Substitutions in a minibinder against D,D-heptose 1,7-bisphosphate phosphatase

The target is D,D-heptose 1,7-bisphosphate phosphatase from Bacteroidota.

Target sequence: MNKCIFLDRDGVLNVERGDYTFRLEDFEIEAGVGEALQRLKAAGYYLVVITNQAGIAKGLYTKEDVLACHEKLQANTGRLIDALYYCPHHPTKTESLARKPGTLMFERAIARFNIDPTISFMVGDQERDLIPAKALGMGTVRVASEVVETDGDHFCHSLLEACDYLLK

Starting binder sequence: MSKKQKYAKELAEELKKNPEKVEKILSEFLEEIDEDGKKLGMSSDERIKYMKQIFLLALDYLDDDPDLIEEAYRTFKRLIKKLKKNQ

The two are predicted to dock like this:
Amino acid sequence: MNKCIFLDRDGVLNVERGDYTFRLEDFEIEAGVGEALQRLKAAGYYLVVITNQAGIAKGLYTKEDVLACHEKLQANTGRLIDALYYCPHHPTKTESLARKPGTLMFERAIARFNIDPTISFMVGDQERDLIPAKALGMGTVRVASEVVETDGDHFCHSLLEACDYLLK
Amino acid sequence: MSKKQKYAKELAEELKKNPEKVEKILSEFLEEIDEDGKKLGMSSDERIKYMKQIFLLALDYLDDDPDLIEEAYRTFKRLIKKLKKNQ
Repeated sequence: MNKCIFLDRDGVLNVERGDYTFRLEDFEIEAGVGEALQRLKAAGYYLVVITNQAGIAKGLYTKEDVLACHEKLQANTGRLIDALYYCPHHPTKTESLARKPGTLMFERAIARFNIDPTISFMVGDQERDLIPAKALGMGTVRVASEVVETDGDHFCHSLLEACDYLLK
Repeated sequence: MSKKQKYAKELAEELKKNPEKVEKILSEFLEEIDEDGKKLGMSSDERIKYMKQIFLLALDYLDDDPDLIEEAYRTFKRLIKKLKKNQ
């Protein structure tokens, strides 16, 4: 069985803008993400992105926009991410099992890569990111620019900072 | 391609071809996989895990139809719950 770091996109890998991020010029990679992904991959982790993309259901952008942002991320960080899972549904239009805090996107990756959740982690910038990971028995790390109260196992200011905890 | 991957691809192809018949397709698929697991000497719990792994792998072939993925997953969970009650 393999180990994995599950990663939220917005607020973890790319700068949170407080609005939908779908244009390449708006997709700014967080400082230290490339180094962090290198360290985690070198330690033998699968790296899987799990992201809610409700703007697709609202007609604000397309899956191709999401994939283009993901390609920008990969091209600028060494192509170390093993998979992307995104949910295109909007919470006010449909109740999706894939949308976090639902577990479906995690379960798909677990099956695909033969992952053991008990030696795996989720790194997210909101509590809804951590809920499905906890339900599956994973470790949880909350990231935020300012200290916040979290039900996660650990708090850090960035993914790069989280590496000291994840790699111990 | 592994046996699980072969089953997963076949299931996904049937679901894409007949998206209005999700419950029928999944019910028949689960019966087929259950019989295969019995022939392989799997316990009841092992057959359920086998079914779940194949099903989740099949969802990766449905990437361009998120509504079908949601319906299939809800249906799968319901059918597995029913199978567990009948054990």

All structures and binding outcomes here are predictions from modeled complexes, not measurements.

With L56N in place, the binder was predicted to engage the target far worse than the starting design, which remained the template, the best design so far. Binder L56, on helix 3, had rested against target E107 and A111. Asparagine still reached both, but the salt bridge from binder K52 to target E107 disappeared. A polar amide is probably a poor partner for alanine's methyl group and the carbon stem of glutamate.

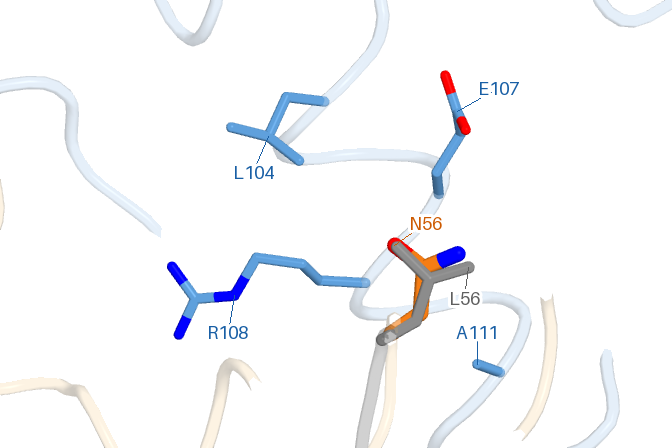
L56N near target L104, E107, R108 and A111, with the old side chain gray, the new one orange and target residues blue. Each close-up shows one of several predicted models, with close polar atoms joined by dashes; the text follows the consensus of the predictions, so the two can differ.

The Q53K mutant outperformed the template in the predictions. The binder's glutamine, also on helix 3, had made no lasting contact with the target. Lysine lay against target A111 and formed hydrogen bonds with its backbone and with target N114. Its longer, flexible chain probably supplied both a nonpolar surface and an amine within reach of those acceptors. This mutant became the template.

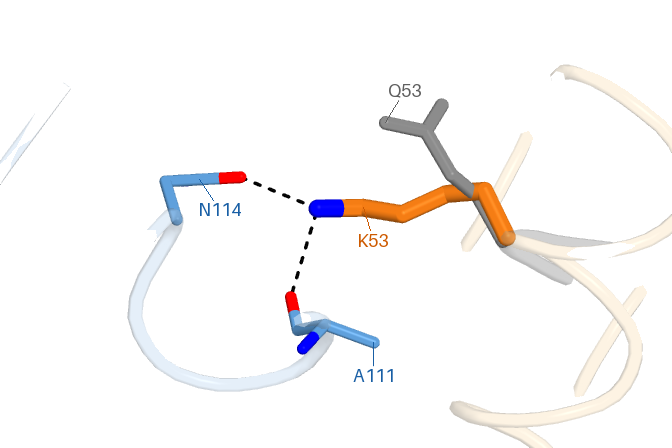
Q53K beside target A111 and N114.

Given L56I, the model expected greatly diminished binding, and the template was kept. Isoleucine touched target R108 and A111 rather than E107 and A111, and binder K53 lost its hydrogen bond to the target A111 backbone. Isoleucine is as hydrophobic as leucine but branches closer to the backbone, which suggests that shape mattered here as well as nonpolar character.

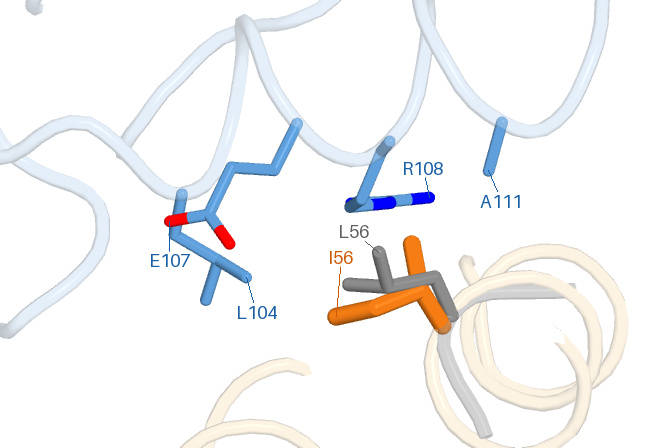
L56I with target L104, E107, R108 and A111.

Predicted affinity after Y7I/I80M was about unchanged. Neither binder position, on helices 1 and 4 respectively, made steady contact with the target before or after. The pair was not carried forward.

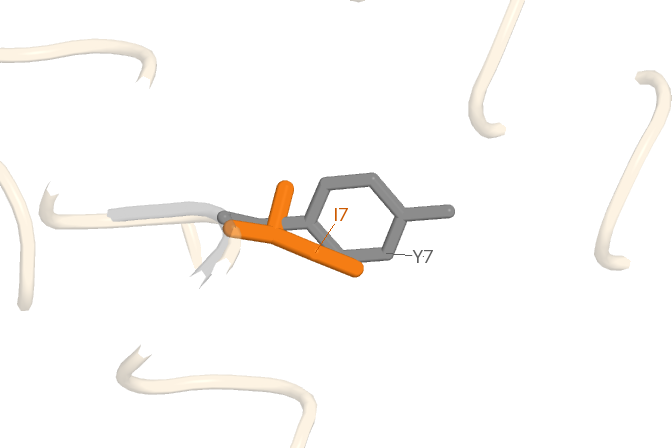
Y7I, with no target residue near enough to draw.

With K53N/L56H in place, predicted engagement was far worse than the template's, and both substitutions were dropped. The short asparagine only grazed target A111 and made neither of lysine's hydrogen bonds. Histidine kept contact with target E107 but not A111. Both changes thus loosened the hold on the same alanine, although their shares of the loss could not be separated.

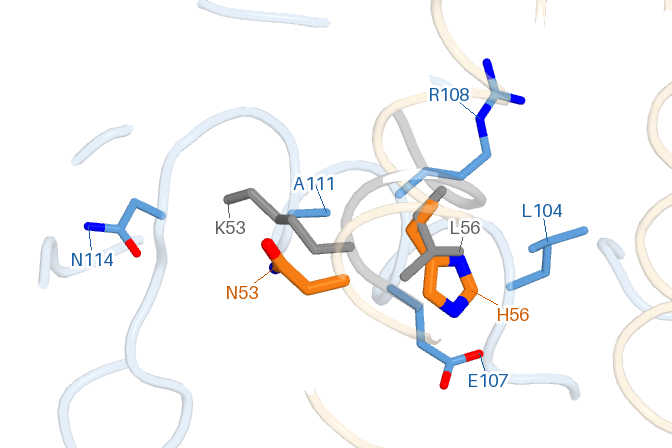
L56H and K53N with target L104, E107, R108, A111 and N114.

The L59E/D67N mutant fell far short of the template in the model and was discarded. Binder L59, on helix 3, had leaned on target R108. Glutamate did likewise but gained no salt bridge, despite its complementary charge. On helix 4, binder N67 brushed target H89, where aspartate had made no steady contact. Binder L57 also lost a contact it had in the template with target A111. Losing leucine's nonpolar cover for the arginine stem is a plausible cause, but D67N may have contributed.

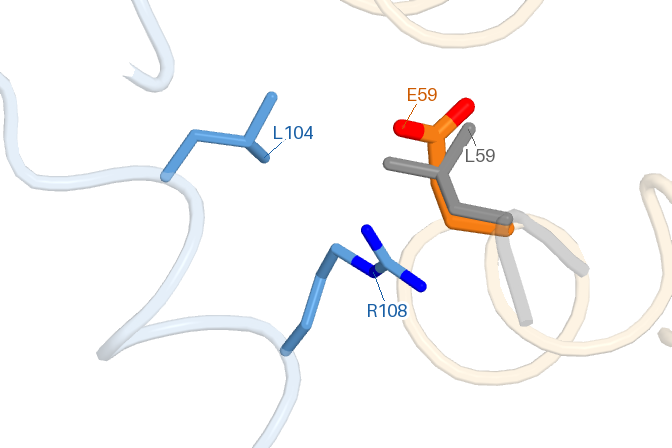
L59E near target L104 and R108.

Given A12G/R74K, the model expected improved binding, and this mutant became the template. Binder position 12, on helix 1, had no steady target contact as either residue. On helix 4, K74 did what arginine had done, hydrogen bonding to the backbone of target E95 and lying against target L97. Binder E70 lost its nonpolar contact with that leucine. These contacts did not explain the gain, and neither substitution was tested alone.

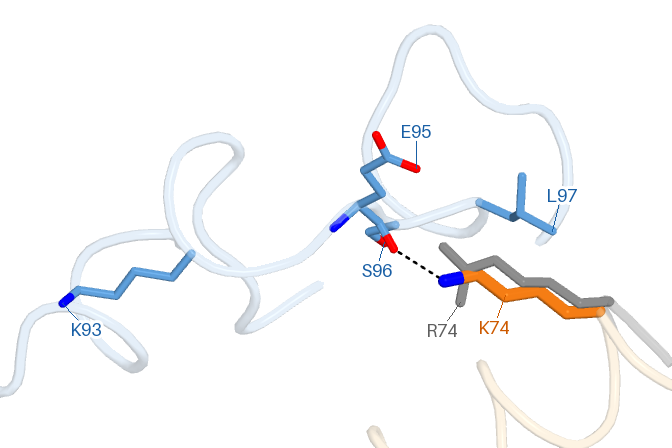
R74K beside target K93, E95, S96 and L97.

Computed affinity after E70N was essentially unchanged, so glutamate stayed. From helix 4, binder E70 had touched target H89 and S96 and hydrogen bonded to S96 and the backbone of L97 and A98. Asparagine instead bonded to the backbone of target E95 and L97. This target loop apparently offered alternative polar partners, making a negative charge unnecessary.

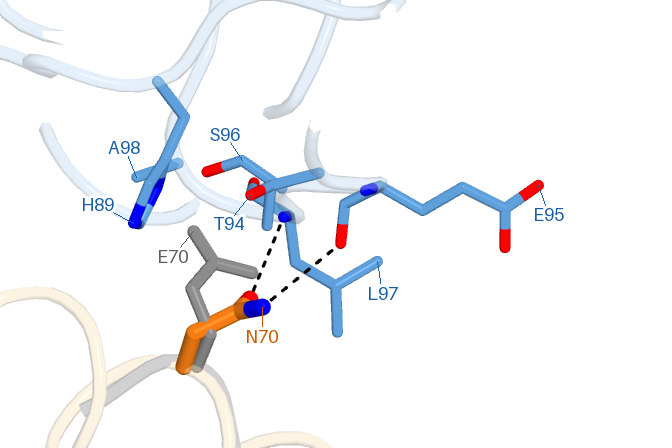
E70N among target H89, T94, E95, S96, L97 and A98.

With R78K/N86A in place, the modeled binder engaged the target about as well as the template did. Both positions lay on binder helix 4, but neither held a target contact before or after. The template was left as it was.

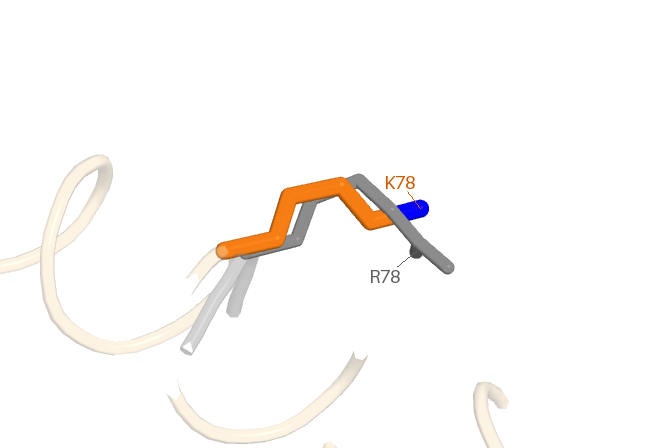
R78K, with no target residue close enough to show.

The A8R mutant underperformed the template in the predictions and was not kept. Position 8, on binder helix 1, made no steady target contact with either side chain. Even so, binder K53 lost its hydrogen bond to the target A111 backbone, while binder L57 gained contact with target R112. The bulky, charged arginine may have shifted the binder's helices, acting on the interface indirectly.

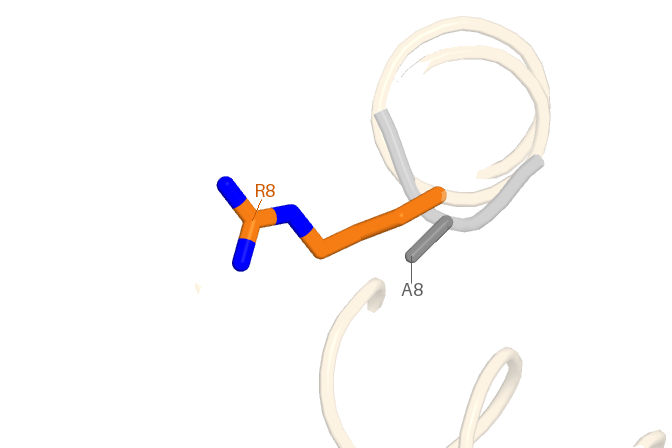
A8R, with no target residue in drawing range.

Given E10K, the model expected binding to be much the same, and the template stood. This reversed a charge on binder helix 1, but neither side chain had a steady partner on the target.

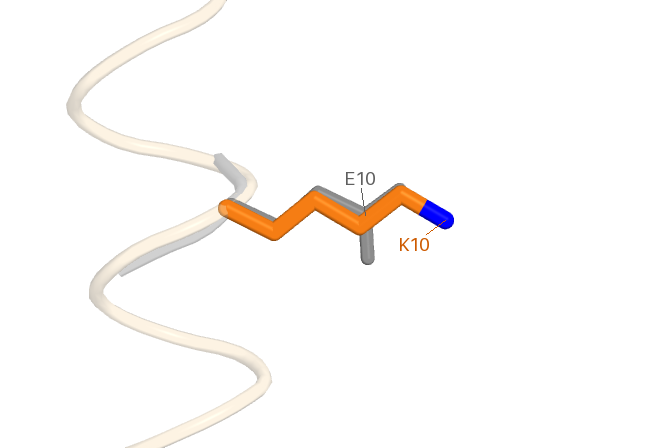
E10K, with no target residue nearby to draw.

Predicted affinity after K6E/E70N was also about unchanged, and neither substitution was retained. Position 6, on binder helix 1, stayed clear of the target. Binder N70 again replaced glutamate's contacts with hydrogen bonds to the backbone of target E95 and L97, supporting the idea that this loop accepts more than one polar arrangement.

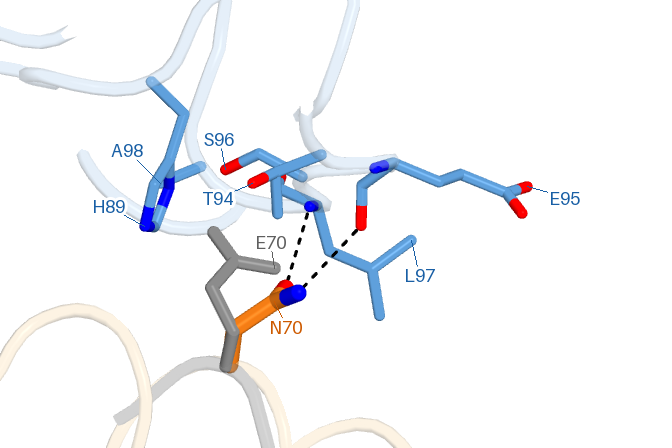
E70N with target H89, T94, E95, S96, L97 and A98.

With L57D in place, the target was engaged far worse in the model, so leucine stayed. Binder L57, on helix 3, had sat against target A111, whereas aspartate only skimmed target A111 and R112 and formed no salt bridge. Binder K53 lost its hydrogen bond to target N114, although binder E70 regained contact with target L97. A short, charged side chain probably could not replace leucine's nonpolar fit against the alanine.

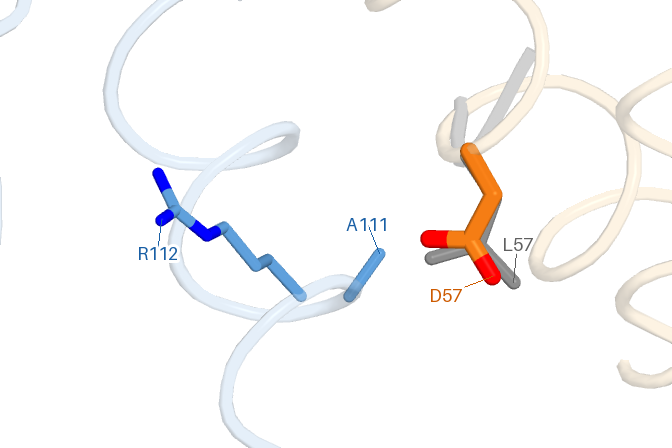
L57D near target A111 and R112.

The Y73L mutant was predicted to perform worse than the template and was set aside. Binder Y73, on helix 4, had spanned target L97 and L104 and hydrogen bonded to target E107. Leucine kept only the L97 contact. Binder D64 took over from D63 as a salt-bridge partner of target R108, while binder K53 lost its bond to the target A111 backbone and binder E70 left target H89. Tyrosine's broad ring and hydroxyl seemed to suit a site with both nonpolar and polar partners.

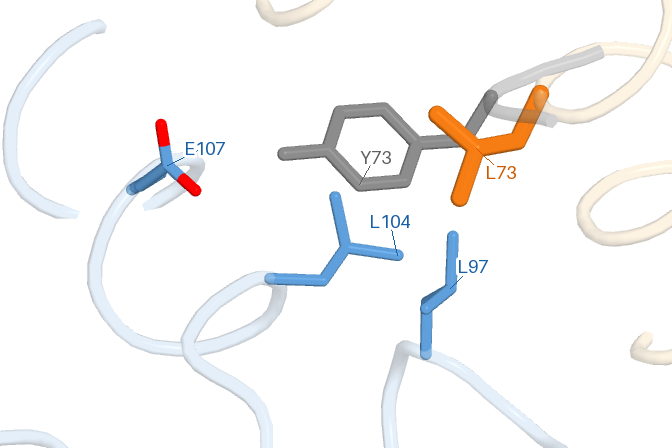
Y73L with target L97, L104 and E107.

Given L57K/D60G, the model expected much weaker binding, and the template remained. Binder K57 traded leucine's nonpolar contact with target A111 for a hydrogen bond to its backbone, a bond that binder K53 lost. Glycine removed the salt bridge from binder D60 to target R108, leaving only a faint contact, and may also have made helix 3 less stable. Either substitution, or both, could have caused the drop.

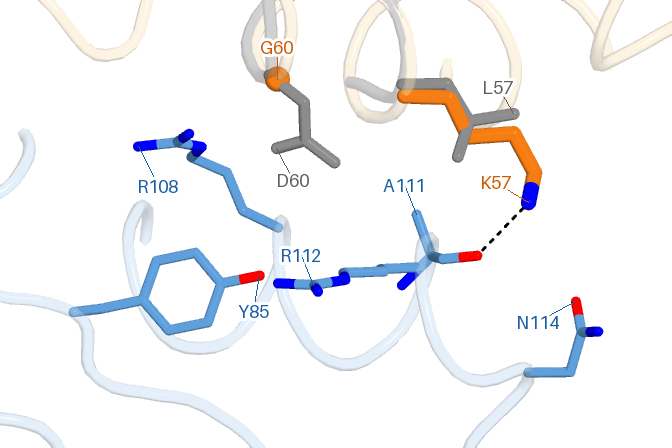
L57K and D60G with target Y85, R108, A111, R112 and N114.

Predicted affinity after P66S/Y73R was greatly reduced, and the pair was dropped. Locally, both helix 4 substitutions looked reasonable. Serine kept proline's contact with target P88 and added H89, while arginine still reached target L97 and L104 and formed a salt bridge with E107. However, binder K53 and K74 lost their bonds to the backbone of target A111 and E95, respectively, and binder D63 lost its salt bridge to target R108. Losing the rigid proline, the flat ring or both may have changed how the binder sat.

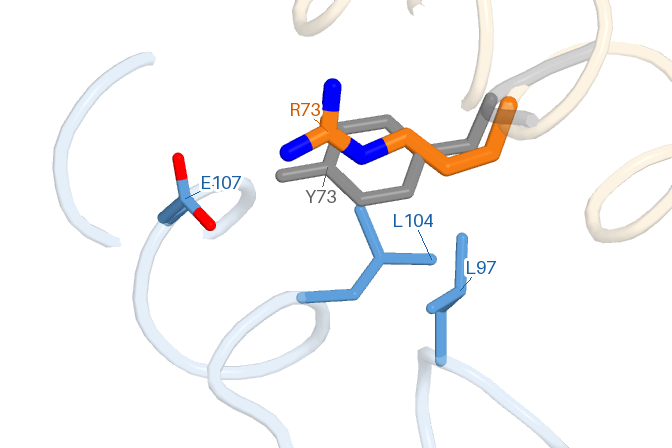
Y73R beside target L97, L104 and E107.

With K52P/L59M in place, predicted engagement was far worse, and the template was retained. Proline abolished the salt bridge from binder K52 to target E107, while methionine preserved leucine's contact with target R108. Binder L57, P66 and E70 gained contacts with target R112, H89 and L97, respectively, but binder K53 lost its bond to the target A111 backbone. Proline lacks a backbone NH and may have distorted helix 3, though a cost from methionine could not be excluded.

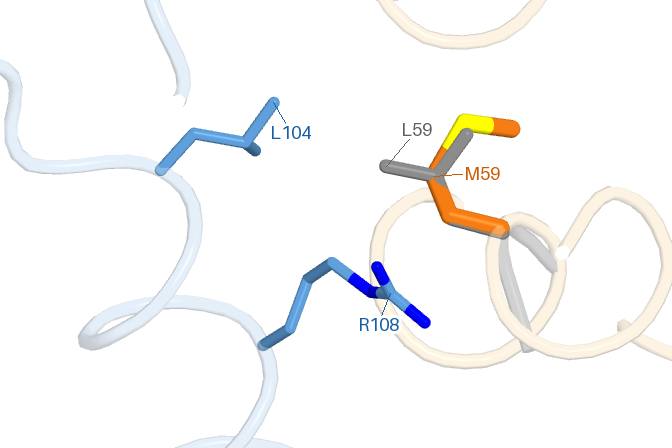
L59M near target L104 and R108.

The best design overall carried A12G/Q53K/R74K. It was predicted to bind better than the starting design, and its interface was modeled with confidence.

Final binder sequence: MSKKQKYAKELGEELKKNPEKVEKILSEFLEEIDEDGKKLGMSSDERIKYMKKIFLLALDYLDDDPDLIEEAYKTFKRLIKKLKKNQ

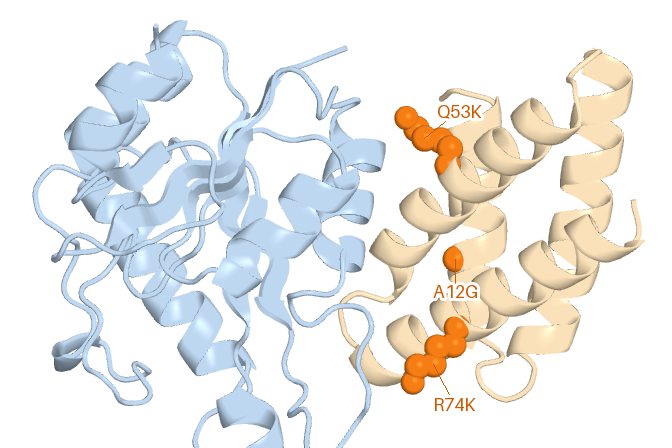
The final complex, with the target pale blue, the binder pale orange and side chains that differ from the start as orange spheres.

Against the target's helical patch at E107, R108 and A111, the predictions favor nonpolar side chains bordered by charged ones. They favor leucine at binder positions 56 and 57, and lysine at 53 to reach target A111 and N114. The best design also kept salt bridges from binder K52 to target E107 and from binder D60 and D63 to target R108, with binder L59 against that arginine. Evidence for these is weaker, since none was changed alone and D63 was never changed.

On binder helix 4, the predictions favor tyrosine at 73 to span target L97, L104 and E107. Position 70 accepted glutamate or asparagine as a hydrogen-bonding partner for the target loop around S96. Binder P66 met target P88, and a long, basic residue at 74 reached target E95 and L97.

The predictions argue against asparagine or isoleucine at binder position 56, aspartate at 57, leucine at 73 and arginine at 8, and more tentatively against proline or glycine in the contacting part of helix 3. New hydrogen bonds or salt bridges did not rescue predicted binding when established contacts around target A111 were lost.